The target is a histidine phosphatase family protein from Paracoccaceae.

Target sequence: MRRLILMRHAKSSWSDPEQRDLDRPLNRRGRRGAGLIGRWLKSKGYEPDHALVSNARRAQETWSRVVEKIGGTPTTYVTELYQADTAAILAAVQRAPDVAQLLVLGHQPGIGSFARFILASPPEDAAFEKFPTGATAVIDFDAATWSEVALGSGRLHDFVVPRALE

Starting binder sequence: GEERREKYEKQAMIQIEQLKYQAKALENLAKELDKSKGKGGGSDERRKELKMELREAGKEFISLFKQLIKVMKKFAKAR

Predicted complex (target, then binder):
């Protein structure tokens, strides 16, 4: 069995219009939300053995706040996850180290599209469909390696949004 | 040949479903933005976020549409 923890970066700042999109940081609510998700992951035992994280500043800052709660975790920053579509996210998952629990941290709309299309039975749930900032899905696969994971092969084990943890 | 044509057909069907999903996301975001009109305070922050999400969803829709066009051209050439 393989477990994927799929996360959209937390709420980012729009305060500096001269900043490149790649360099936009989290805002205060985003930093708080990332911490809430980190505590939730730890409390549930959803502690990844490896993380693939977009190289965008907002994704890296989200991950840093999560790591403060769950502890040091082997991490790869992946340029291809920056604003990746479903196919690119699937490719990154399929090439991941063959660890039992893998985390992938990326961007909407690709991350939400991937979450929906990787599941055999995606939920009819407004929060899941929206996949807001900080949304985190825990998905299980009957797979021996990550290279075997295909669209439609996952089962949703758990799902949370930061607002539900406030 | 037939295997190549069938491959592109499967790719196109997946991309069409992704386009349908993104079209629905765009519709829902536009409706949410419209419902938020005239509200103040925290609603302003929500309106900013909704506008950004709508813009990003629009960019992704265009990207998916361009990808579908590429696949359809390959399908048309596969004989």
């Amino acid at each position: 069995m393989r477990r994927l923890i799929l996360m959209r970066h937390a709420k980012s700042s729009w305060s500096d219009p001269e900043q490149r999109d790649l360099d936009r940081p989290l805002n205060r609510r985003g930093r708080r939300g990332a911490g809430l998700i980190g505590r939730w992951l730890k409390s549930k035992g959803y502690e990844p053995d490896h993380a693939l994280v977009s190289n965008a500043r907002r994704a890296q800052e989200t991950w840093s706040r999560v790591v403060e709660k769950i502890g040091g975790t082997p991490t790869t920053y992946v340029t291809e996850l920056y604003q990746a579509d479903t196919a690119a996210i699937l490719a990154a998952v399929q090439r991941a180290p063959d660890v039992a629990q893998l985390l992938v941290l990326g961007h909407q709309p690709g991350i939400g599209s991937f979450a929906r299309f990787i599941l055999a039975s995606p939920p009819e749930d407004a929060a899941f469909e929206k996949f807001p900032t900080g949304a985190t899905a825990v998905i299980d696969f009957d797979a021996a390696t990550w290279s075997e994971v295909a669209l439609g092969s996952g089962r949703l084990h758990d799902f949370v949004v930061p607002r539900a943890l406030e | 040949g037939e295997e190549r044509r069938e491959k592109y057909e499967k790719q196109a069907m997946i991309q069409i479903e992704q386009l349908k999903y993104q079209a629905k996301a765009l519709e829902n975001l536009a409706k949410e933005l419209d419902k938020s009109k005239g509200k103040g305070g925290g609603s302003d922050e929500r309106r900013k976020e909704l506008k950004m999400e709508l813009r990003e969803a629009g960019k992704e829709f265009i990207s998916l549409f361009k990808q579908l066009i590429k696949v359809m051209k390959k399908f048309a050439k596969a004989r």

Every structure and binding change described here was computed from a model of the interface, and none was measured.

The first mutant changed Glu17 to Lys in the binder's first helix. Predicted affinity went down. Glu17 had rested against the target's Phe117, but with Lys the model found no pose it could trust, so the contacts offered no explanation. The starting design remained the parent, the best design so far and the base for the next swap.

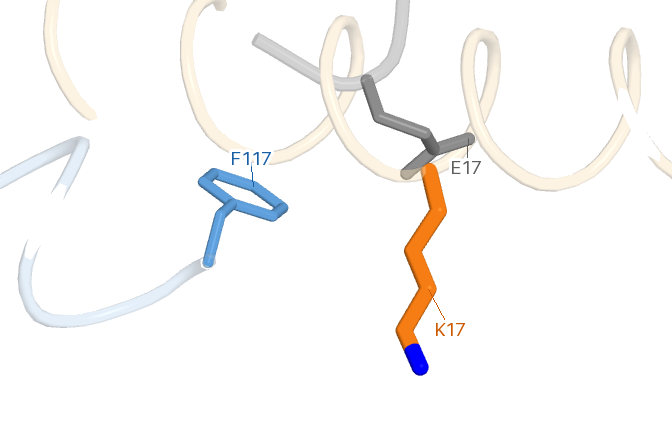
Glu17 to Lys beside the target's Phe117, with the old side chain gray, the new one orange and target residues blue. These views use one predicted model apiece and draw its polar contacts as dashes; the text counts only contacts that most of the models share.

When Glu45 to Asp was modeled in the binder's second helix, the complex was stabilized. Glu45 had formed a salt bridge with the target's Arg29, whereas Asp, one carbon shorter, lay against the target's Trp14. The binder's Glu60 also gained a hydrogen bond to the backbone of target Thr86. Since a salt bridge was given up, the benefit may have come from how the whole helix settled. This mutant became the parent.

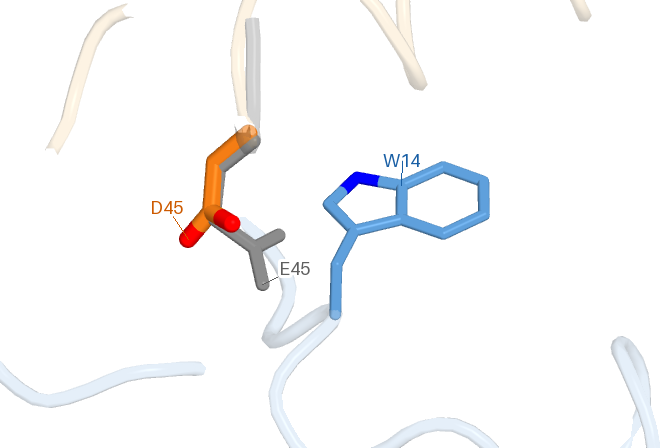
Glu45 to Asp near the target's Trp14, with the old binder laid onto the new pose.

Farther along that helix, Glu60 to Gln seemed to help predicted binding greatly. Glu60 had hydrogen-bonded to the target's Thr86 while pressing against its acidic Asp85. Gln kept the Asp85 contact, touched target Pro109 and hydrogen-bonded to the backbone of target Gln83. An amide is about the size of a carboxylate but is neutral and can donate hydrogen bonds, so the swap probably relieved repulsion from Asp85. Elsewhere, binder Glu32 gained a salt bridge to target Lys130, and binder Gln22 lost its hydrogen bond to target Ser113. Gln60 was carried forward.

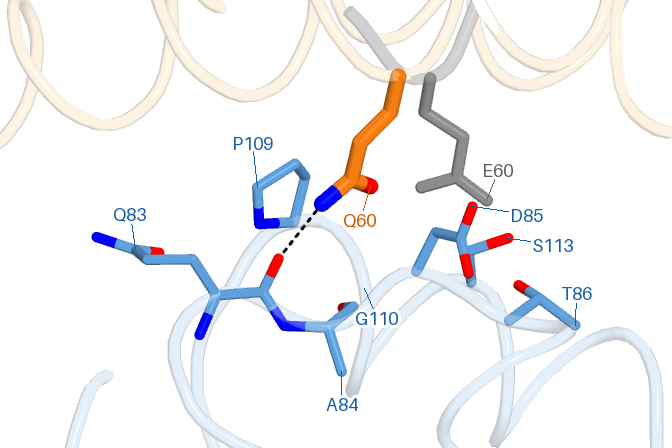
Glu60 to Gln among the target's Gln83, Asp85, Thr86 and Pro109.

Predicted affinity for the Met52 to His mutant stayed about the same. Both side chains, on the binder's second helix, lay against the target's Trp14, suggesting that its broad indole ring could accept either a flexible chain or another ring. The binder's Glu56 lost contact with target Pro109 at no evident cost. The parent was retained.

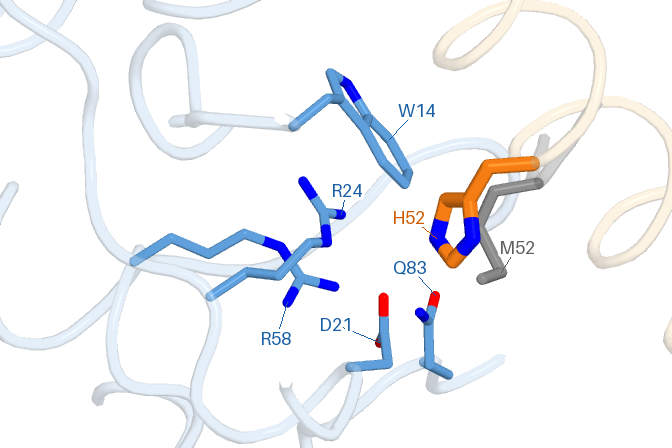
Met52 to His, with the target's Trp14, Asp21, Arg24, Arg58 and Gln83.

When Glu17 to Asp and Gln60 to Glu were modeled together, the complex was strongly destabilized. Binder residue 17 only grazed the target's Phe117 in either form. Glu60 returned to the target's Thr86, giving up Gln83 and Pro109 and again placing a negative charge beside Asp85. Because this reversed the earlier large gain, position 60 was the likelier cause, although Asp17 was not tested alone. Neither swap was kept.

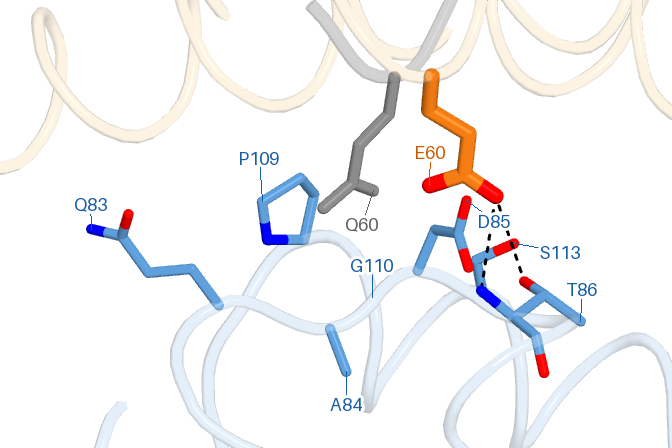
Gln60 to Glu among the target's Gln83, Asp85, Thr86 and Pro109.

Glu53 to Asp, in the binder's second helix, appeared to hurt binding in the model. Glu53 had paired with the target's Arg8 and leaned on its Gln108. Asp preserved the salt bridge but no longer reached Gln108, and the bridge from binder Glu32 to target Lys130 also disappeared. The charge was unchanged, so side-chain length probably mattered here. Glu53 stayed.

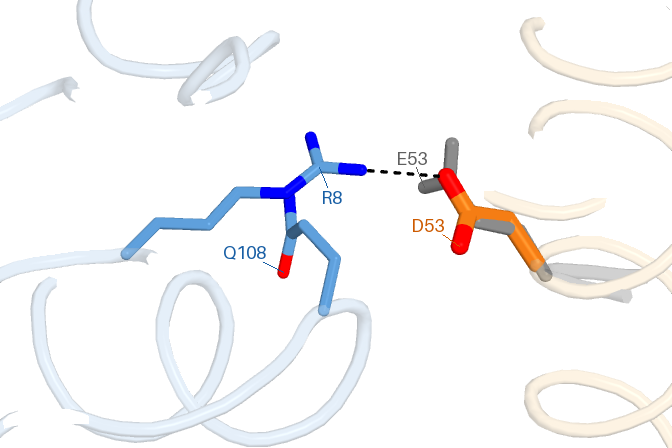
Glu53 to Asp beside the target's Arg8 and Gln108.

The next mutant combined Asp45 to Asn with Glu56 to Ile, both in the second helix, and its predicted affinity fell. Asn45 still touched the target's Trp14, and Ile56, like Glu, touched the target's Gln83 and Pro109. Binder Glu32 again lost its bridge to target Lys130. The swaps removed two negative charges and introduced a β-branched residue, which helices accommodate less readily, but the contacts did not single out a cause. The pair was discarded.

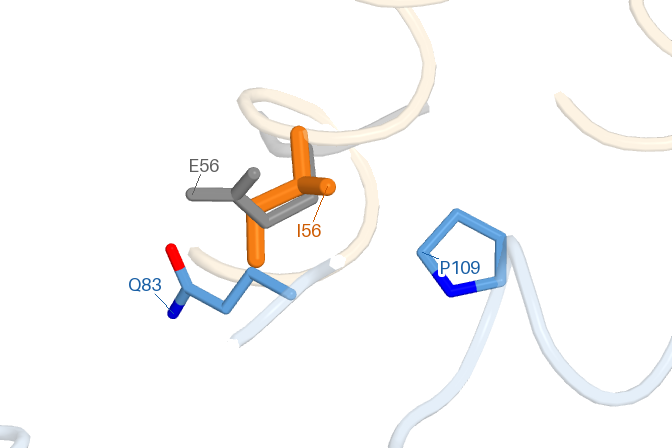
Glu56 to Ile beside the target's Gln83 and Pro109.

With Ala57 to Ser modeled on the same helix, the stability of the complex was essentially unaffected. Both small side chains sat against the target's Pro109. The target's Lys130 lost its salt bridge with binder Glu32, but also its unfavorable closeness to binder Arg46. These changes may have offset each other; in any case, losing that bridge did not always bring a penalty. The parent kept Ala57.

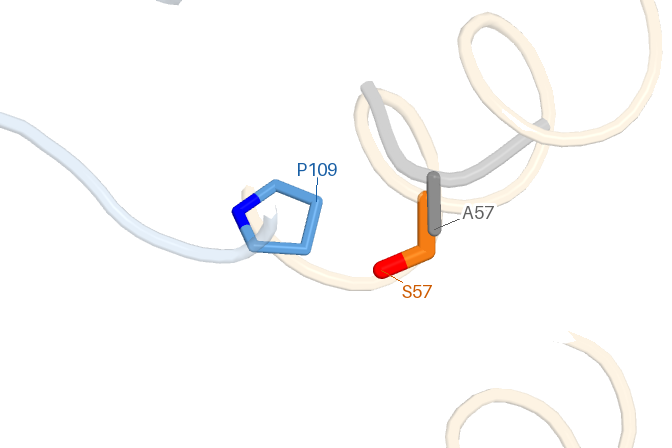
Ala57 to Ser against the target's Pro109.

In the binder's first helix, Gln18 to Asp was predicted to hurt binding badly. Gln18 had lain against the target's Phe117, whereas Asp hydrogen-bonded to the target's Ser113 and the pose shifted. Binder Ile14 and Glu17 picked up contacts, but binder Tyr21, Glu32 and Asp45 lost theirs with target Phe117, Lys130 and Trp14, respectively. A short, charged side chain was probably a poor partner for the aromatic ring, and the disturbance reached both helices. The swap was dropped.

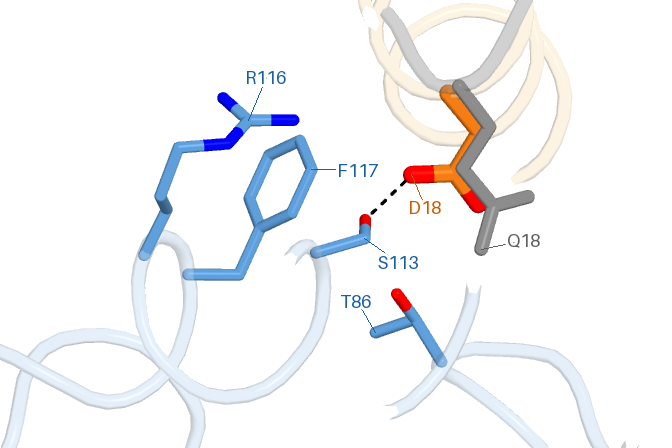
Gln18 to Asp near the target's Thr86, Ser113, Arg116 and Phe117, with the old binder laid onto the new pose.

Predicted affinity for Gln18 to Trp was lower than the parent's. The indole kept the contact with target Phe117 and spread onto target Thr86, Ala87 and Leu151, while binder Glu56 came away from target Pro109. Extra bulk on the first helix may have disturbed the seating of the second. A wider contact was thus no guarantee of a better interface, and Gln18 remained.

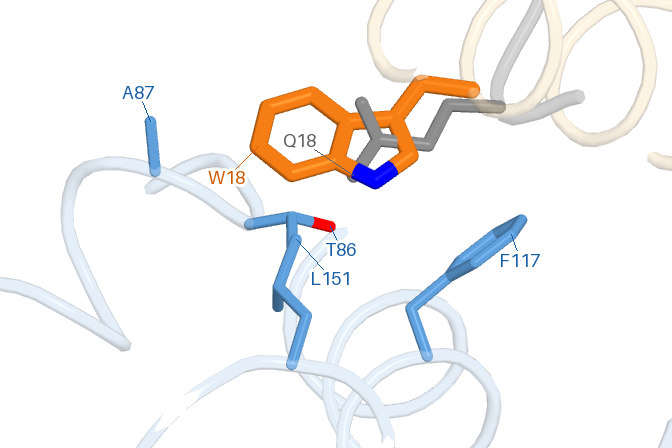
Gln18 to Trp among the target's Thr86, Ala87, Phe117 and Leu151.

When Glu56 to Leu was modeled, the complex was about as stable as before. Leu touched the target's Gln83 and Pro109 just as Glu had, although binder Gln60 lost its hydrogen bond to the Gln83 backbone. Position 56 apparently did not need a negative charge, which hinted that the earlier double mutant had suffered from Asn45 or from the shape of Ile. The parent was unchanged.

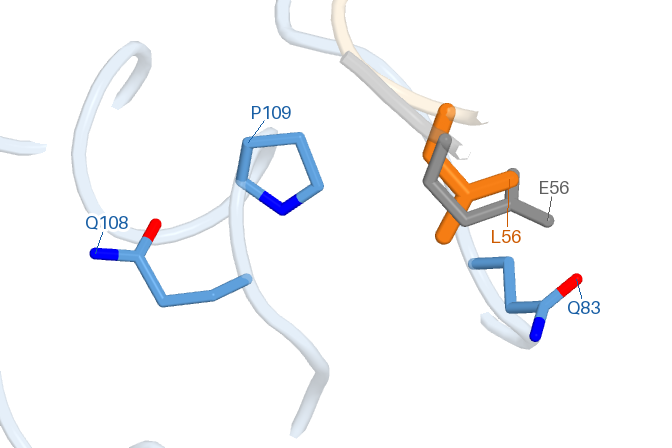
Glu56 to Leu near the target's Gln83, Gln108 and Pro109.

Ala57 to Phe seemed to weaken predicted binding. The ring extended the contact from target Pro109 to target Gln108, and the binder's first helix gained contacts through Glu17 and Tyr21, but neighboring Glu56 lost its hold on Pro109. Given that Ser had been tolerated, position 57 probably had room only for a small side chain. Phe was not kept.

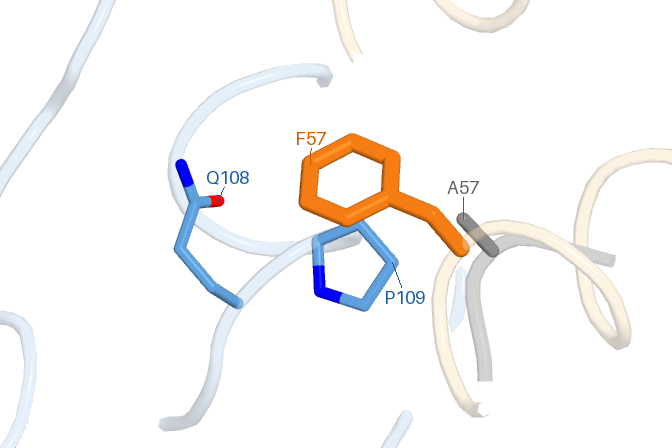
Ala57 to Phe against the target's Gln108 and Pro109.

Predicted affinity barely moved for Lys48 to Asp in the second helix. Either residue touched the target's Trp14. Binder Asp45 gained hydrogen bonds to the Trp14 backbone and to target Asn27, while binder Glu49 lost its packing against Trp14. That a full charge reversal mattered so little suggested that charge was unimportant at position 48. Lys48 stayed.

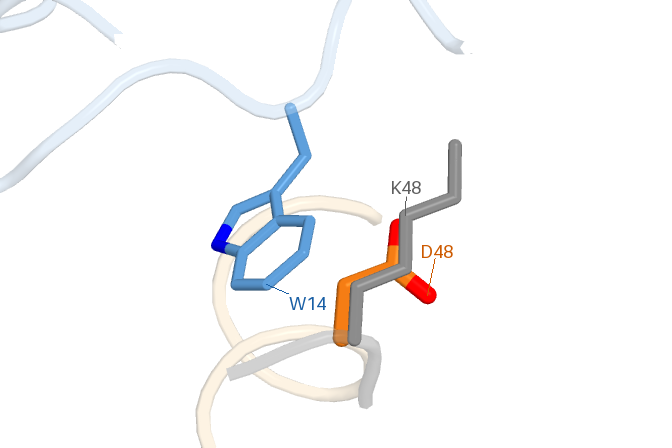
Lys48 to Asp beside the target's Trp14.

When Arg46 to Asp and Glu56 to Gln were modeled together, the complex was stabilized. On the binder's second helix, Arg46 had sat near the target's Lys130, positive against positive. Asp46 instead formed salt bridges with the target's Lys11 and Arg29, while Gln56 kept the existing contacts with target Gln83 and Pro109. Binder Asp45 also touched target Ser13 and hydrogen-bonded to target Asn27 and the Trp14 backbone. Turning repulsion into attraction was a plausible reason for the gain, but neither swap was tested alone. Both were carried into the new parent.

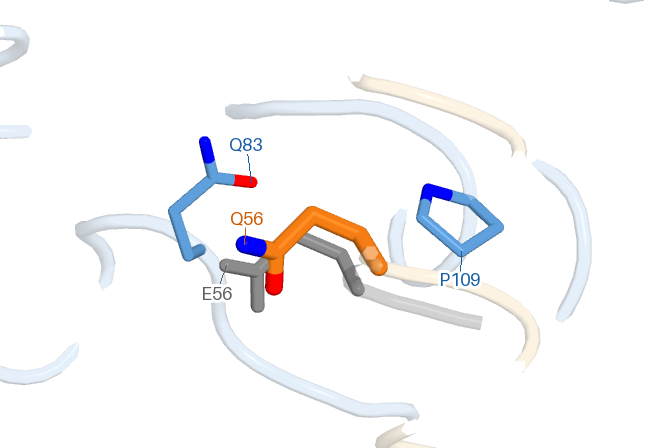
Glu56 to Gln beside the target's Gln83 and Pro109.

Lys48 to Met seemed not to matter for predicted binding. Met rested on the target's Trp14 as Lys had. With basic, acidic and nonpolar side chains all faring alike, position 48 looked permissive, and the parent was retained.

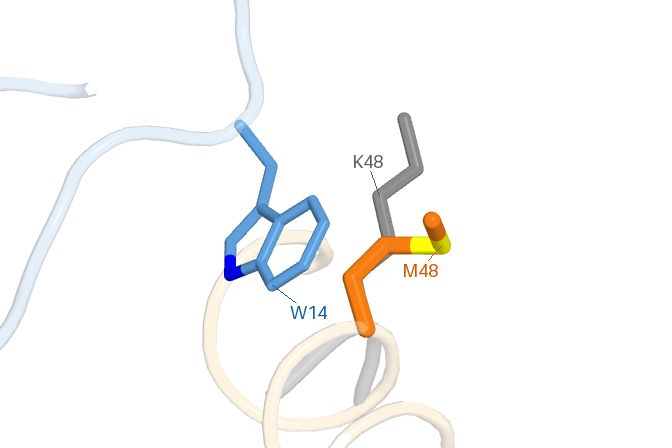
Lys48 to Met beside the target's Trp14.

The best design overall therefore carried Glu45 to Asp, Arg46 to Asp, Glu56 to Gln and Glu60 to Gln, all in the second helix. Its interface was modeled with confidence, and it was predicted to bind far better than the starting design.

Final binder sequence: GEERREKYEKQAMIQIEQLKYQAKALENLAKELDKSKGKGGGSDDDRKELKMELRQAGKQFISLFKQLIKVMKKFAKAR

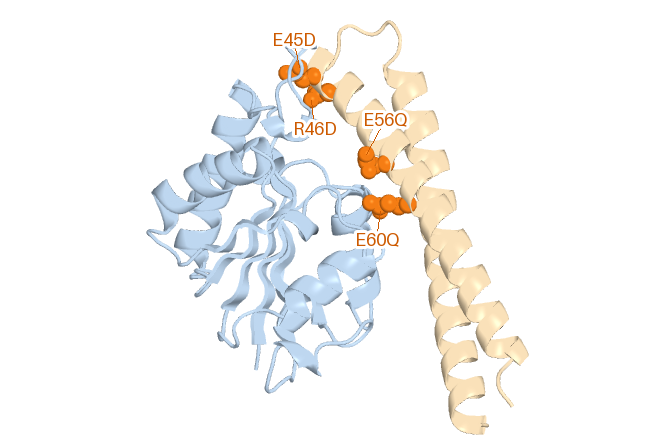
The whole final complex, with the target pale blue, the binder pale orange and the side chains that differ from the start as orange spheres.

Taken together, the predictions favored a second helix matched to the target's local charge. Acidic residues suited the basic region: binder Asp46 paired with target Lys11 and Arg29, and binder Glu49 and Glu53 with target Arg8. Asp was preferred to Glu at binder position 45, beside target Trp14 and Asn27, whereas position 53 favored the longer Glu. Beside the target's acidic Asp85, neutral Gln at binder position 60 gave the largest predicted gain.

Around target Pro109, the model favored a small residue at binder position 57 and accepted Glu, Leu or Gln at 56. Binder positions 48 and 52 covered target Trp14 and tolerated every replacement tried. On the first helix, the favored design kept Gln18 and Tyr21 against target Phe117, with Glu32 paired to target Lys130. The predictions argued against Lys at binder position 17, Asp or Trp at 18, Asp at 53, Phe at 57, a negative charge at 60 and, less certainly, a positive charge at 46.